Scientist: The surface this nanobody covers on Schizosaccharomyces pombe casein kinase II subunit beta is a patch of helices and loops, mixing acidic and hydrophobic side chains.

The target is: MQLYSSESESDDSQYWVDWFLGLKGNEFFCEVDEDFIQDRFNLTGLSHEVPHYSQSLDLILDVLDPDLPEEVQDEVEASARHLYGLIHARYILTAQGLYKMLEKYKKCDFGHCPRVLCNGQPMLPVGLSDIAHTKSVKLYCPRCEDVYTPKSQRHASIDGAYFGTSFPHMLFQVYPELAVPKSQERYIPRIFGFKVHSYSATFKKQDVYKEKQKKRLQGAEAESKNKLAIT

The starting binder is: QLQLQESGPGLVKPSETLSLTCTVSGGSVSGGFNFWSWIRQPPGKGLEWIGHIFNLRSPKYNPSLKNRVTISVDTSKNQFSLKLSSVTAADTAVYYCARRLSPRSSSYSRGQGTLVTVSS

The two are predicted to dock like this:
């Protein structure tokens, strides 16, 4: 009998990417297609950013032999997670990667905006830097247009470079039907149920400004229609 | 730095249970992406995979042995074990514990092996 066979039903069912995605704290990641990882063009430059690059890549592709130098085994495991994150940031900007992240967004896998006034708006992961080891991942809310720290410490510790600075913008460019009405709605402070004067005055200023802007836009639209109708 | 050492009786009577223990040093049996495996080589034959345990999940077994085999982990002792019940002379072999890092690799990091003879 063969020592190990690719046809062995019992010992070939666990692949590194499936294991990685199943770890607690890795719920934000999507599955990067093996074809993307196998194309050397997609990985250009990463060998300079990842220690033990060749072994790390072999581990991700499930072909790593156990004859590693003893002192590097733990380092290869950590480097493989890092390499996958950097590959992931590139992959999620592809058509297929955007689709996979869209499906996760529809299931609210990244959580809801913590602002009560955003009414549970689903959020998107974003990096504040594309450079690894700089800033941790944040969650972008398209309604209030702000970023938030993930609630879970496991999620908050993820490197933002594994998602990058461009992902939410690219998602909405490819899927413009996901656009949500933006909101600048603010809480109105109250004492015994009555609005506080200073906040009430500020709130009234903002309402007047919004109404003035609305009237300007309506007038500009009406002028455009009249101009087209005359010519 | 990773070392695997098999231990257990070298002689087992027919119909009894073969019991072996693998002690892992230089690594953790509960850590990382590892397939902690038992394999054997009967006299004059090739290597046969018995089963493995992956990341403390349910063990996977060779279908031909499935009804007789149990693989378990003792994380407090950093060990994993094999029990093979109802043995016959056909179960005489050199038994190895081993680690595999990747499911598509055909390579194992294995121990020295221990001969288990099934005989009256």
């Amino acid at each position: 009998m063969q020592l190990y066979s690719s046809e062995s039903e019992s010992d070939d069912s666990q692949y590194w990417v499936d294991w990685f995605l199943g770890l607690k704290g890795n719920e934000f990641f999507c599955e990067v297609d093996e074809d993307f990882i196998q194309d050397r063009f997609n990985l250009t430059g990463l060998s300079h950013e990842v220690p033990h690059y060749s072994q790390s890549l072999d581990l991700i592709l499930d072909v790593l032999d156990p004859d590693l130098p003893e002192e590097v085994q733990d380092e290869v495991e950590a480097s493989a997670r890092h390499l996958y994150g950097l590959i992931h940031a590139r992959y999620i900007l592809t058509a297929q990667g955007l689709y996979k992240m869209l499906e996760k967004y529809k299931k609210c896998d990244f959580g809801h905006c913590p602002r009560v006034l955003c009414n549970g708006q689903p959020m998107l992961p974003v990096g504040l830097s594309d450079i690894a080891h700089t800033k941790s991942v944040k969650l972008y809310c398209p309604r209030c247009e702000d970023v938030y720290t993930p609630k879970s410490q496991r999620h908050a510790s993820i490197d933002g470079a594994y998602f990058g600075t461009s992902f939410p913008h690219m998602l909405f460019q490819v899927y413009p039907e996901l656009a949500v009405p933006k909101s600048q709605e603010r809480y109105i402070p109250r004492i015994f149920g009555f609005k506080v004067h200073s906040y009430s005055a500020t709130f009234k200023k903002q309402d007047v400004y919004k109404e003035k802007q609305k009237k300007r836009l309506q007038g500009a639209e009406a002028e455009s229609k009249n101009k087209l109708a005359i010519t | 730095q990773l070392q695997l050492q098999e231990s257990g009786p070298g002689l087992v009577k027919p119909s009894e249970t073969l019991s072996l223990t693998c002690t892992v040093s230089g690594g953790s049996v509960s850590g990382g992406f590892n397939f902690w495996s038992w394999i054997r080589q009967p006299p004059g034959k090739g290597l046969e995979w018995i089963g493995h345990i992956f990341n403390l999940r349910s063990p996977k077994y060779n279908p031909s042995l499935k009804n007789r085999v149990t693989i378990s982990v003792d994380t407090s002792k950093n060990q994993f074990s094999l029990k093979l019940s109802s043995v016959t002379a056909a179960d005489t072999a050199v038994y190895y514990c081993a680690r595999r890092l990747s499911p598509r690799s055909s390579s194992y990091s294995r121990g020295q092996g221990t001969l288990v003879t099934v005989s009256s």

Colleague: Numbering runs sequentially along each chain, without an antibody scheme. Structures and outcomes alike are computational predictions, with no experimental measurements behind them.

Scientist: What happens with binder Gly32 to Arg and Phe33 to Tyr in CDR1, plus Arg104 to His in CDR3?

Colleague: Gly32 grazes the target, Phe33 nestles against target Tyr15, Trp16 and Trp19, and Arg104 forms a salt bridge with target Glu34. The candidate ranks far worse. It has no reliable pose, so no single swap can be blamed.

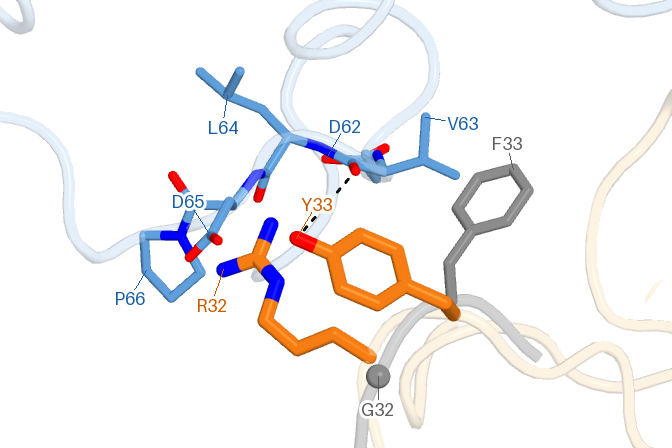
Binder Phe33 to Tyr and Gly32 to Arg, with the old binder overlaid on the new pose, show old side chains in gray, new in orange and target Asp62 through Pro66 in blue. In every panel, a dashed line is a polar contact in that particular model; the text follows the consensus of the predictions, so the two can differ.

Scientist: And Arg100 to Tyr, Ser106 to Trp and Ser107 to Leu, all in CDR3?

Colleague: The first two brush the target's N-terminus, while Ser107 rests on target Asp65 and Pro66. The predicted loss is large. The binder's placement becomes uncertain, perhaps because the loop cannot accommodate the bulk.

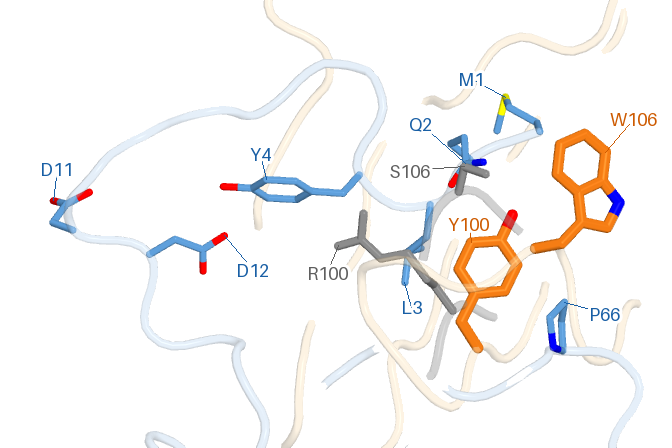
Binder Arg100 to Tyr and Ser106 to Trp appear with target Met1 through Tyr4 and Pro66.

Scientist: What about Leu101 to Asn and Ser102 to Met in that loop?

Colleague: Leu101 meets target Leu64, Pro66 and Leu68, and Ser102 hydrogen-bonds to that Leu64's backbone. This ranks far worse, with no dependable pose. Losing both a hydrophobic contact and a bonding hydroxyl is a plausible cause.

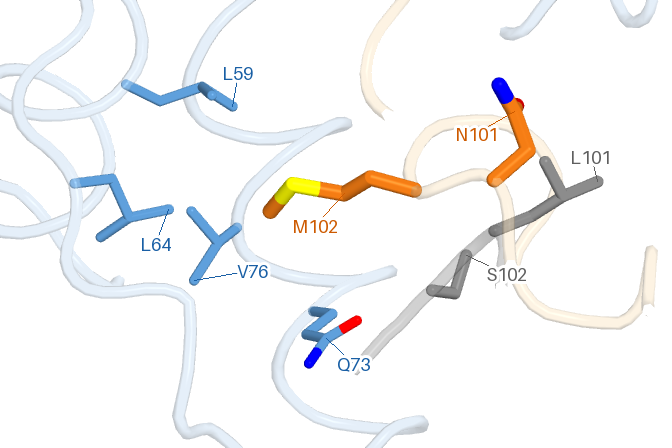
Binder Ser102 to Met and Leu101 to Asn, old binder overlaid, appear with target Leu59, Leu64, Gln73 and Val76.

Scientist: How about Gly31 to Arg in CDR1 and Phe54 to Leu in CDR2?

Colleague: Gly31 makes no lasting contact, and Phe54 lies against target Gln14 and Trp19. The candidate ranks better and replaces the start as the working design. Arg31 forms salt bridges with target Asp74 and Glu77, while Leu54 keeps only the Gln14 contact. Positive charge facing an acidic helix probably helps, though neither swap is isolated.

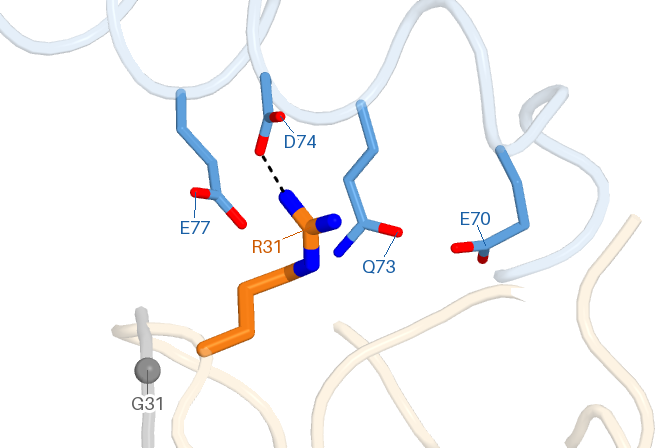
Binder Gly31 to Arg appears with target Glu70, Gln73, Asp74 and Glu77.

Scientist: From there, Gly32 to Arg, Phe33 to Tyr and Ser106 to Gly?

Colleague: Gly32 skims target Trp19, Phe33 occupies the aromatic patch, and Ser106 brushes the N-terminus. A large predicted loss follows. The pose shifts, and although Tyr33 hydrogen-bonds to the target backbone, Arg32 approaches target Arg81, suggesting repulsion.

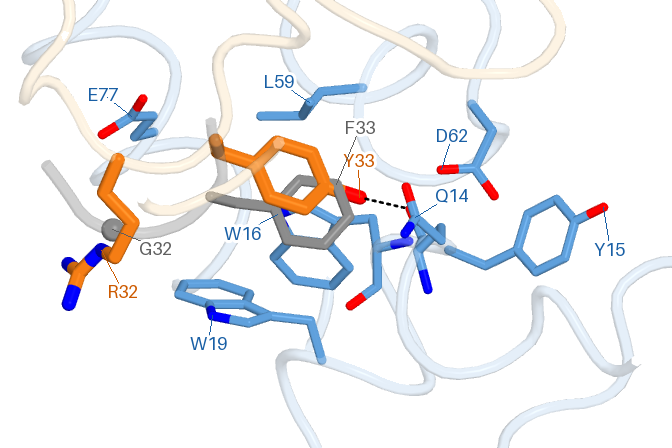
Binder Phe33 to Tyr and Gly32 to Arg appear with target Gln14, Trp16, Trp19 and Leu59.

Scientist: What of Val29 to Ile in CDR1, Pro59 to Thr in CDR2 and Arg100 to Ala?

Colleague: None of the old residues touches the target consistently here. The ranking is about level, so the working design stays. In a shifted pose, Ala100's backbone bonds to target Tyr4, but binder Phe33 loses some packing, which may offset that.

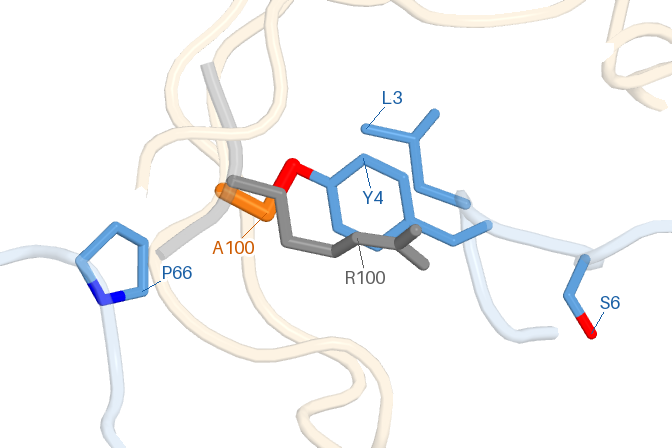
Binder Arg100 to Ala appears with target Leu3, Tyr4, Ser6 and Pro66.

Scientist: And Asn34 to Gln in CDR1, Ser58 to Asn in CDR2 and Ser106 to Asp?

Colleague: Asn34 hydrogen-bonds to target Gln73, while the serines make little or no contact. There is a slight predicted gain, and all three carry forward. Gln34 and Asn58 only graze the target, and Asp106 has no regular partner. Binder Asn55 now meets target Trp19, but other contacts disappear, leaving the gain unexplained.

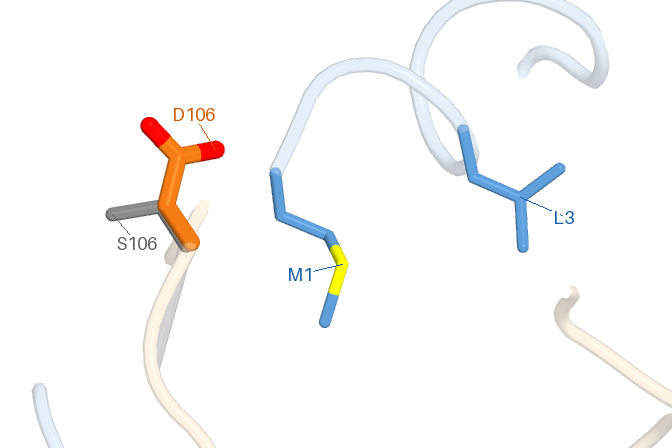
Binder Ser106 to Asp appears with target Met1 and Leu3.

Scientist: Suppose Gly32 to Arg and Phe33 to Tyr come with Pro103 to Arg in CDR3?

Colleague: Gly32 borders the aromatic patch that Phe33 covers, and Pro103 sits against target Glu9, Tyr15 and Asp62. The candidate ranks far worse and cannot be placed reliably. Replacing glycine and proline may disturb both loops' shapes.

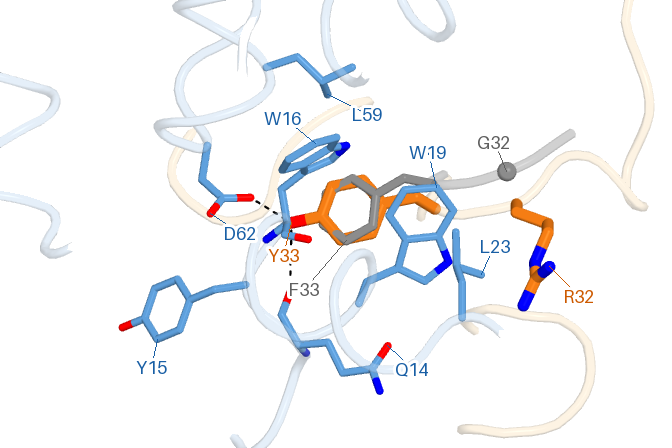
Binder Phe33 to Tyr and Gly32 to Arg appear with target Tyr15, Trp16, Trp19 and Leu23.

Scientist: How do Arg31 to Tyr and Gly32 to Met fare?

Colleague: Arg31 currently pairs with target Glu70 and Asp74, and Gly32 skims target Trp19. They rank worse. Tyr31 leans on target Gln73 and Asp74, and Met32 on Trp19, but that packing seems a poor substitute for salt bridges.

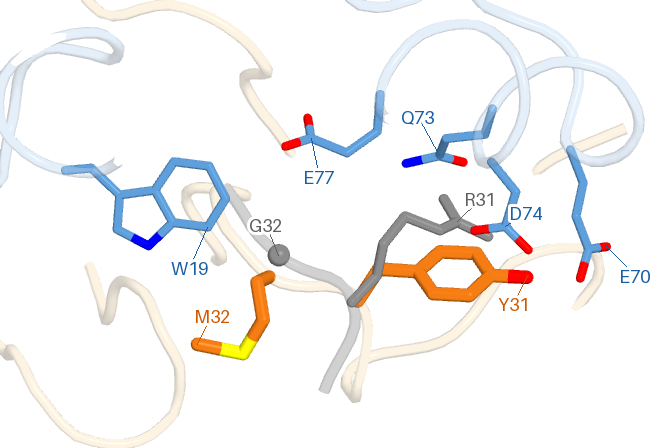
Binder Arg31 to Tyr and Gly32 to Met appear with target Trp19, Glu70, Gln73 and Asp74.

Scientist: And Leu56 to Gly in CDR2, with Arg100 to Ser?

Colleague: Leu56 has no stable contact, while Arg100 now pairs with target Glu9. The ranking is essentially unchanged, and neither swap is kept. Gly56 stays off the target and Ser100 just brushes target Leu3 and Tyr4, so that salt bridge looks dispensable.

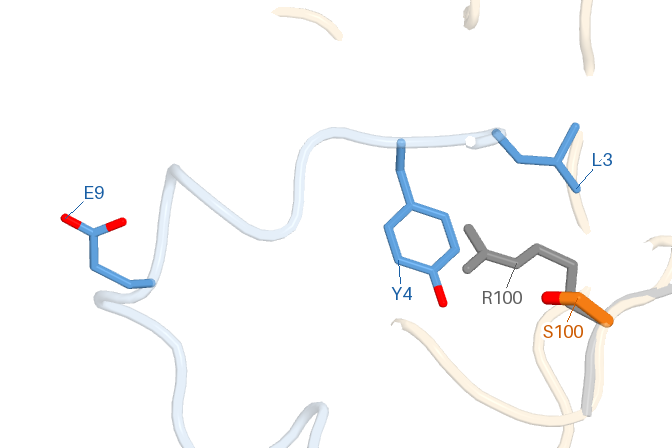
Binder Arg100 to Ser appears with target Leu3, Tyr4 and Glu9.

Scientist: What about Arg31 to Ala, Gly32 to Arg and Gln34 to Gly?

Colleague: Arg31 bridges to target Glu70 and Asp74, and the other two touch lightly. This brings a large predicted loss, with no trustworthy pose. An arginine one position along apparently cannot stand in for Arg31.

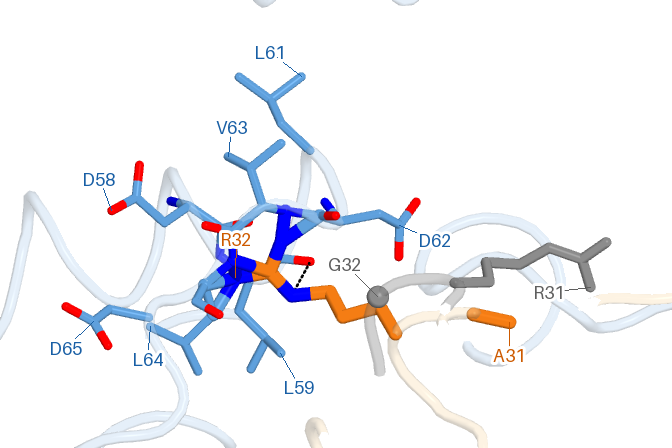
Binder Gly32 to Arg and Arg31 to Ala, old binder overlaid, appear with target Asp58, Leu59 and Leu61 through Asp65.

Scientist: And Lys60 to His in CDR2, Arg100 to Trp and Pro103 to Asp?

Colleague: Lys60 grazes the target, Arg100 pairs with its Glu9, and Pro103 contacts its Glu9, Tyr15 and Asp62. The candidate ranks far worse. Its pose is uncertain, but an aspartate among those acids could well be repelled.

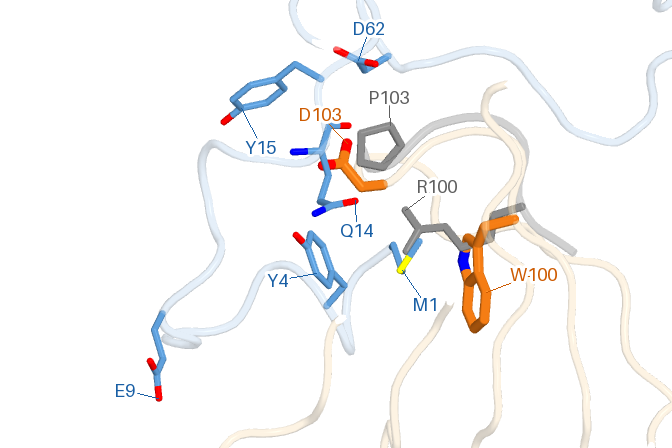
Binder Pro103 to Asp and Arg100 to Trp appear with target Tyr4, Glu9, Tyr15 and Asp62.

Scientist: What do Val29 to Ile and, in CDR2, Arg57 to Glu and Pro59 to Thr do?

Colleague: None of the old residues holds a target contact. The candidate ranks slightly better and becomes the working design. The new residues hold none either, so the contacts do not explain why.

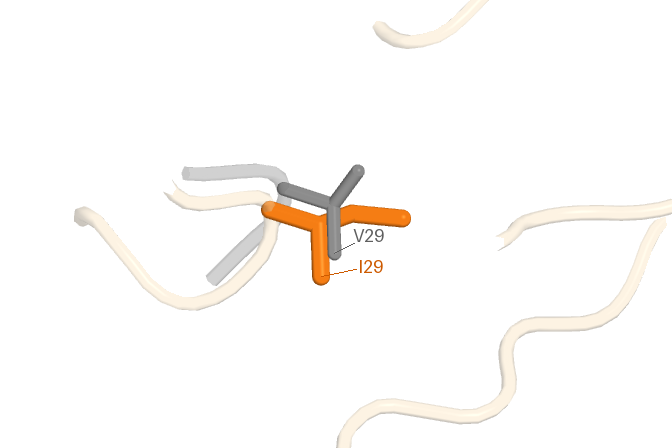
Binder Val29 to Ile appears with no target residue near enough to draw.

Scientist: How about Phe33 to Tyr, Gln34 to Gly and, in CDR3, Tyr108 to Asn?

Colleague: Phe33 covers the aromatic patch, Gln34 skims target Gln73, and Tyr108 brushes target Met1, Leu3 and Pro66. The result is a large predicted loss. In a different pose, Tyr33 bonds to target Trp16's backbone, Asn108 reaches Gln73 and Gly34 loses touch. The new bonds evidently may not compensate for the rearrangement.

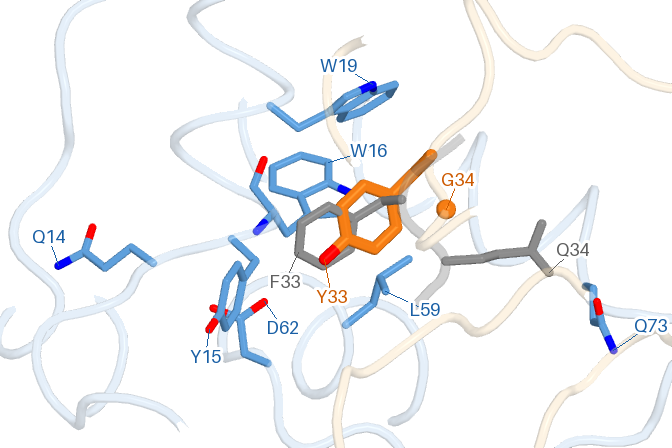
Binder Phe33 to Tyr and Gln34 to Gly appear with target Tyr15, Trp16, Trp19 and Gln73.

Scientist: And Leu101 to Tyr, Pro103 to Arg and Tyr108 to Gly?

Colleague: Leu101 rests on target Leu64, Pro66 and Gln73, Pro103 on target Ser13, Tyr15 and Asp62, and Tyr108 is peripheral. This ranks far worse. Tyr101 hydrogen-bonds to target Leu68 and Gln73, and Arg103 to target Ser8. Losses elsewhere may outweigh these: binder Phe33 leaves target Leu59, and binder Arg99 loses its salt bridge to target Glu70.

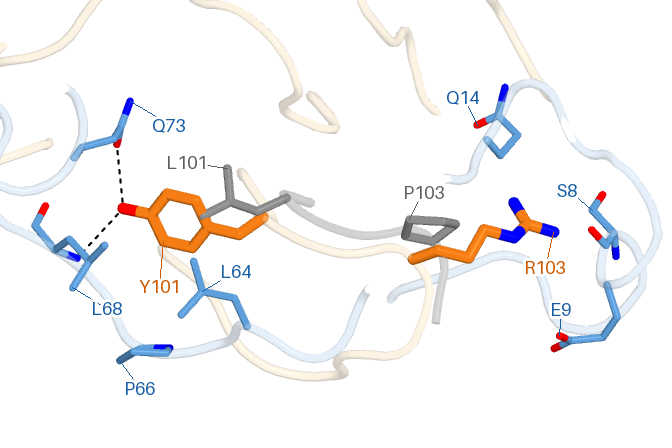
Binder Leu101 to Tyr and Pro103 to Arg appear with target Ser8, Leu64, Leu68 and Gln73.

Scientist: Which design comes out best?

Colleague: The working design carrying Ile29, Arg31, Gln34, Leu54, Glu57, Asn58, Thr59 and Asp106. It ranks far better than the start, with a confidently predicted interface.

Its sequence is: QLQLQESGPGLVKPSETLSLTCTVSGGSISRGFQFWSWIRQPPGKGLEWIGHILNLENTKYNPSLKNRVTISVDTSKNQFSLKLSSVTAADTAVYYCARRLSPRSDSYSRGQGTLVTVSS

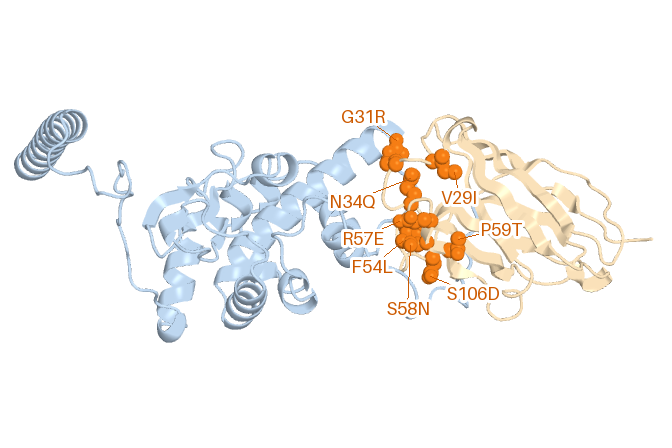
The final complex shows the target in pale blue, the binder in pale orange and side chains changed from the start as orange spheres.

Scientist: So what does this target want from a binder?

Colleague: The predictions favor well-placed positive charge: binder Arg31 facing target Glu70 and Asp74, Arg99 facing Glu70, and Arg104 facing Glu34. They also favor hydrophobic packing, with binder Phe33 on the aromatic patch, Leu101 on target Leu64 and Pro66, and Pro103 on target Tyr15, while the binder's small Ser102 bonds to the target backbone.

They disfavor candidates that remove Arg31, enlarge Gly32, turn Phe33 into tyrosine or replace Leu101 through Pro103, though those swaps always come with others, so individual blame is uncertain. Binder position 100 tolerates alanine or serine, whereas both candidates with an aromatic there rank far worse. Overall, the predictions favor preserving the CDR1 and CDR3 core over trading it for extra hydrogen bonds.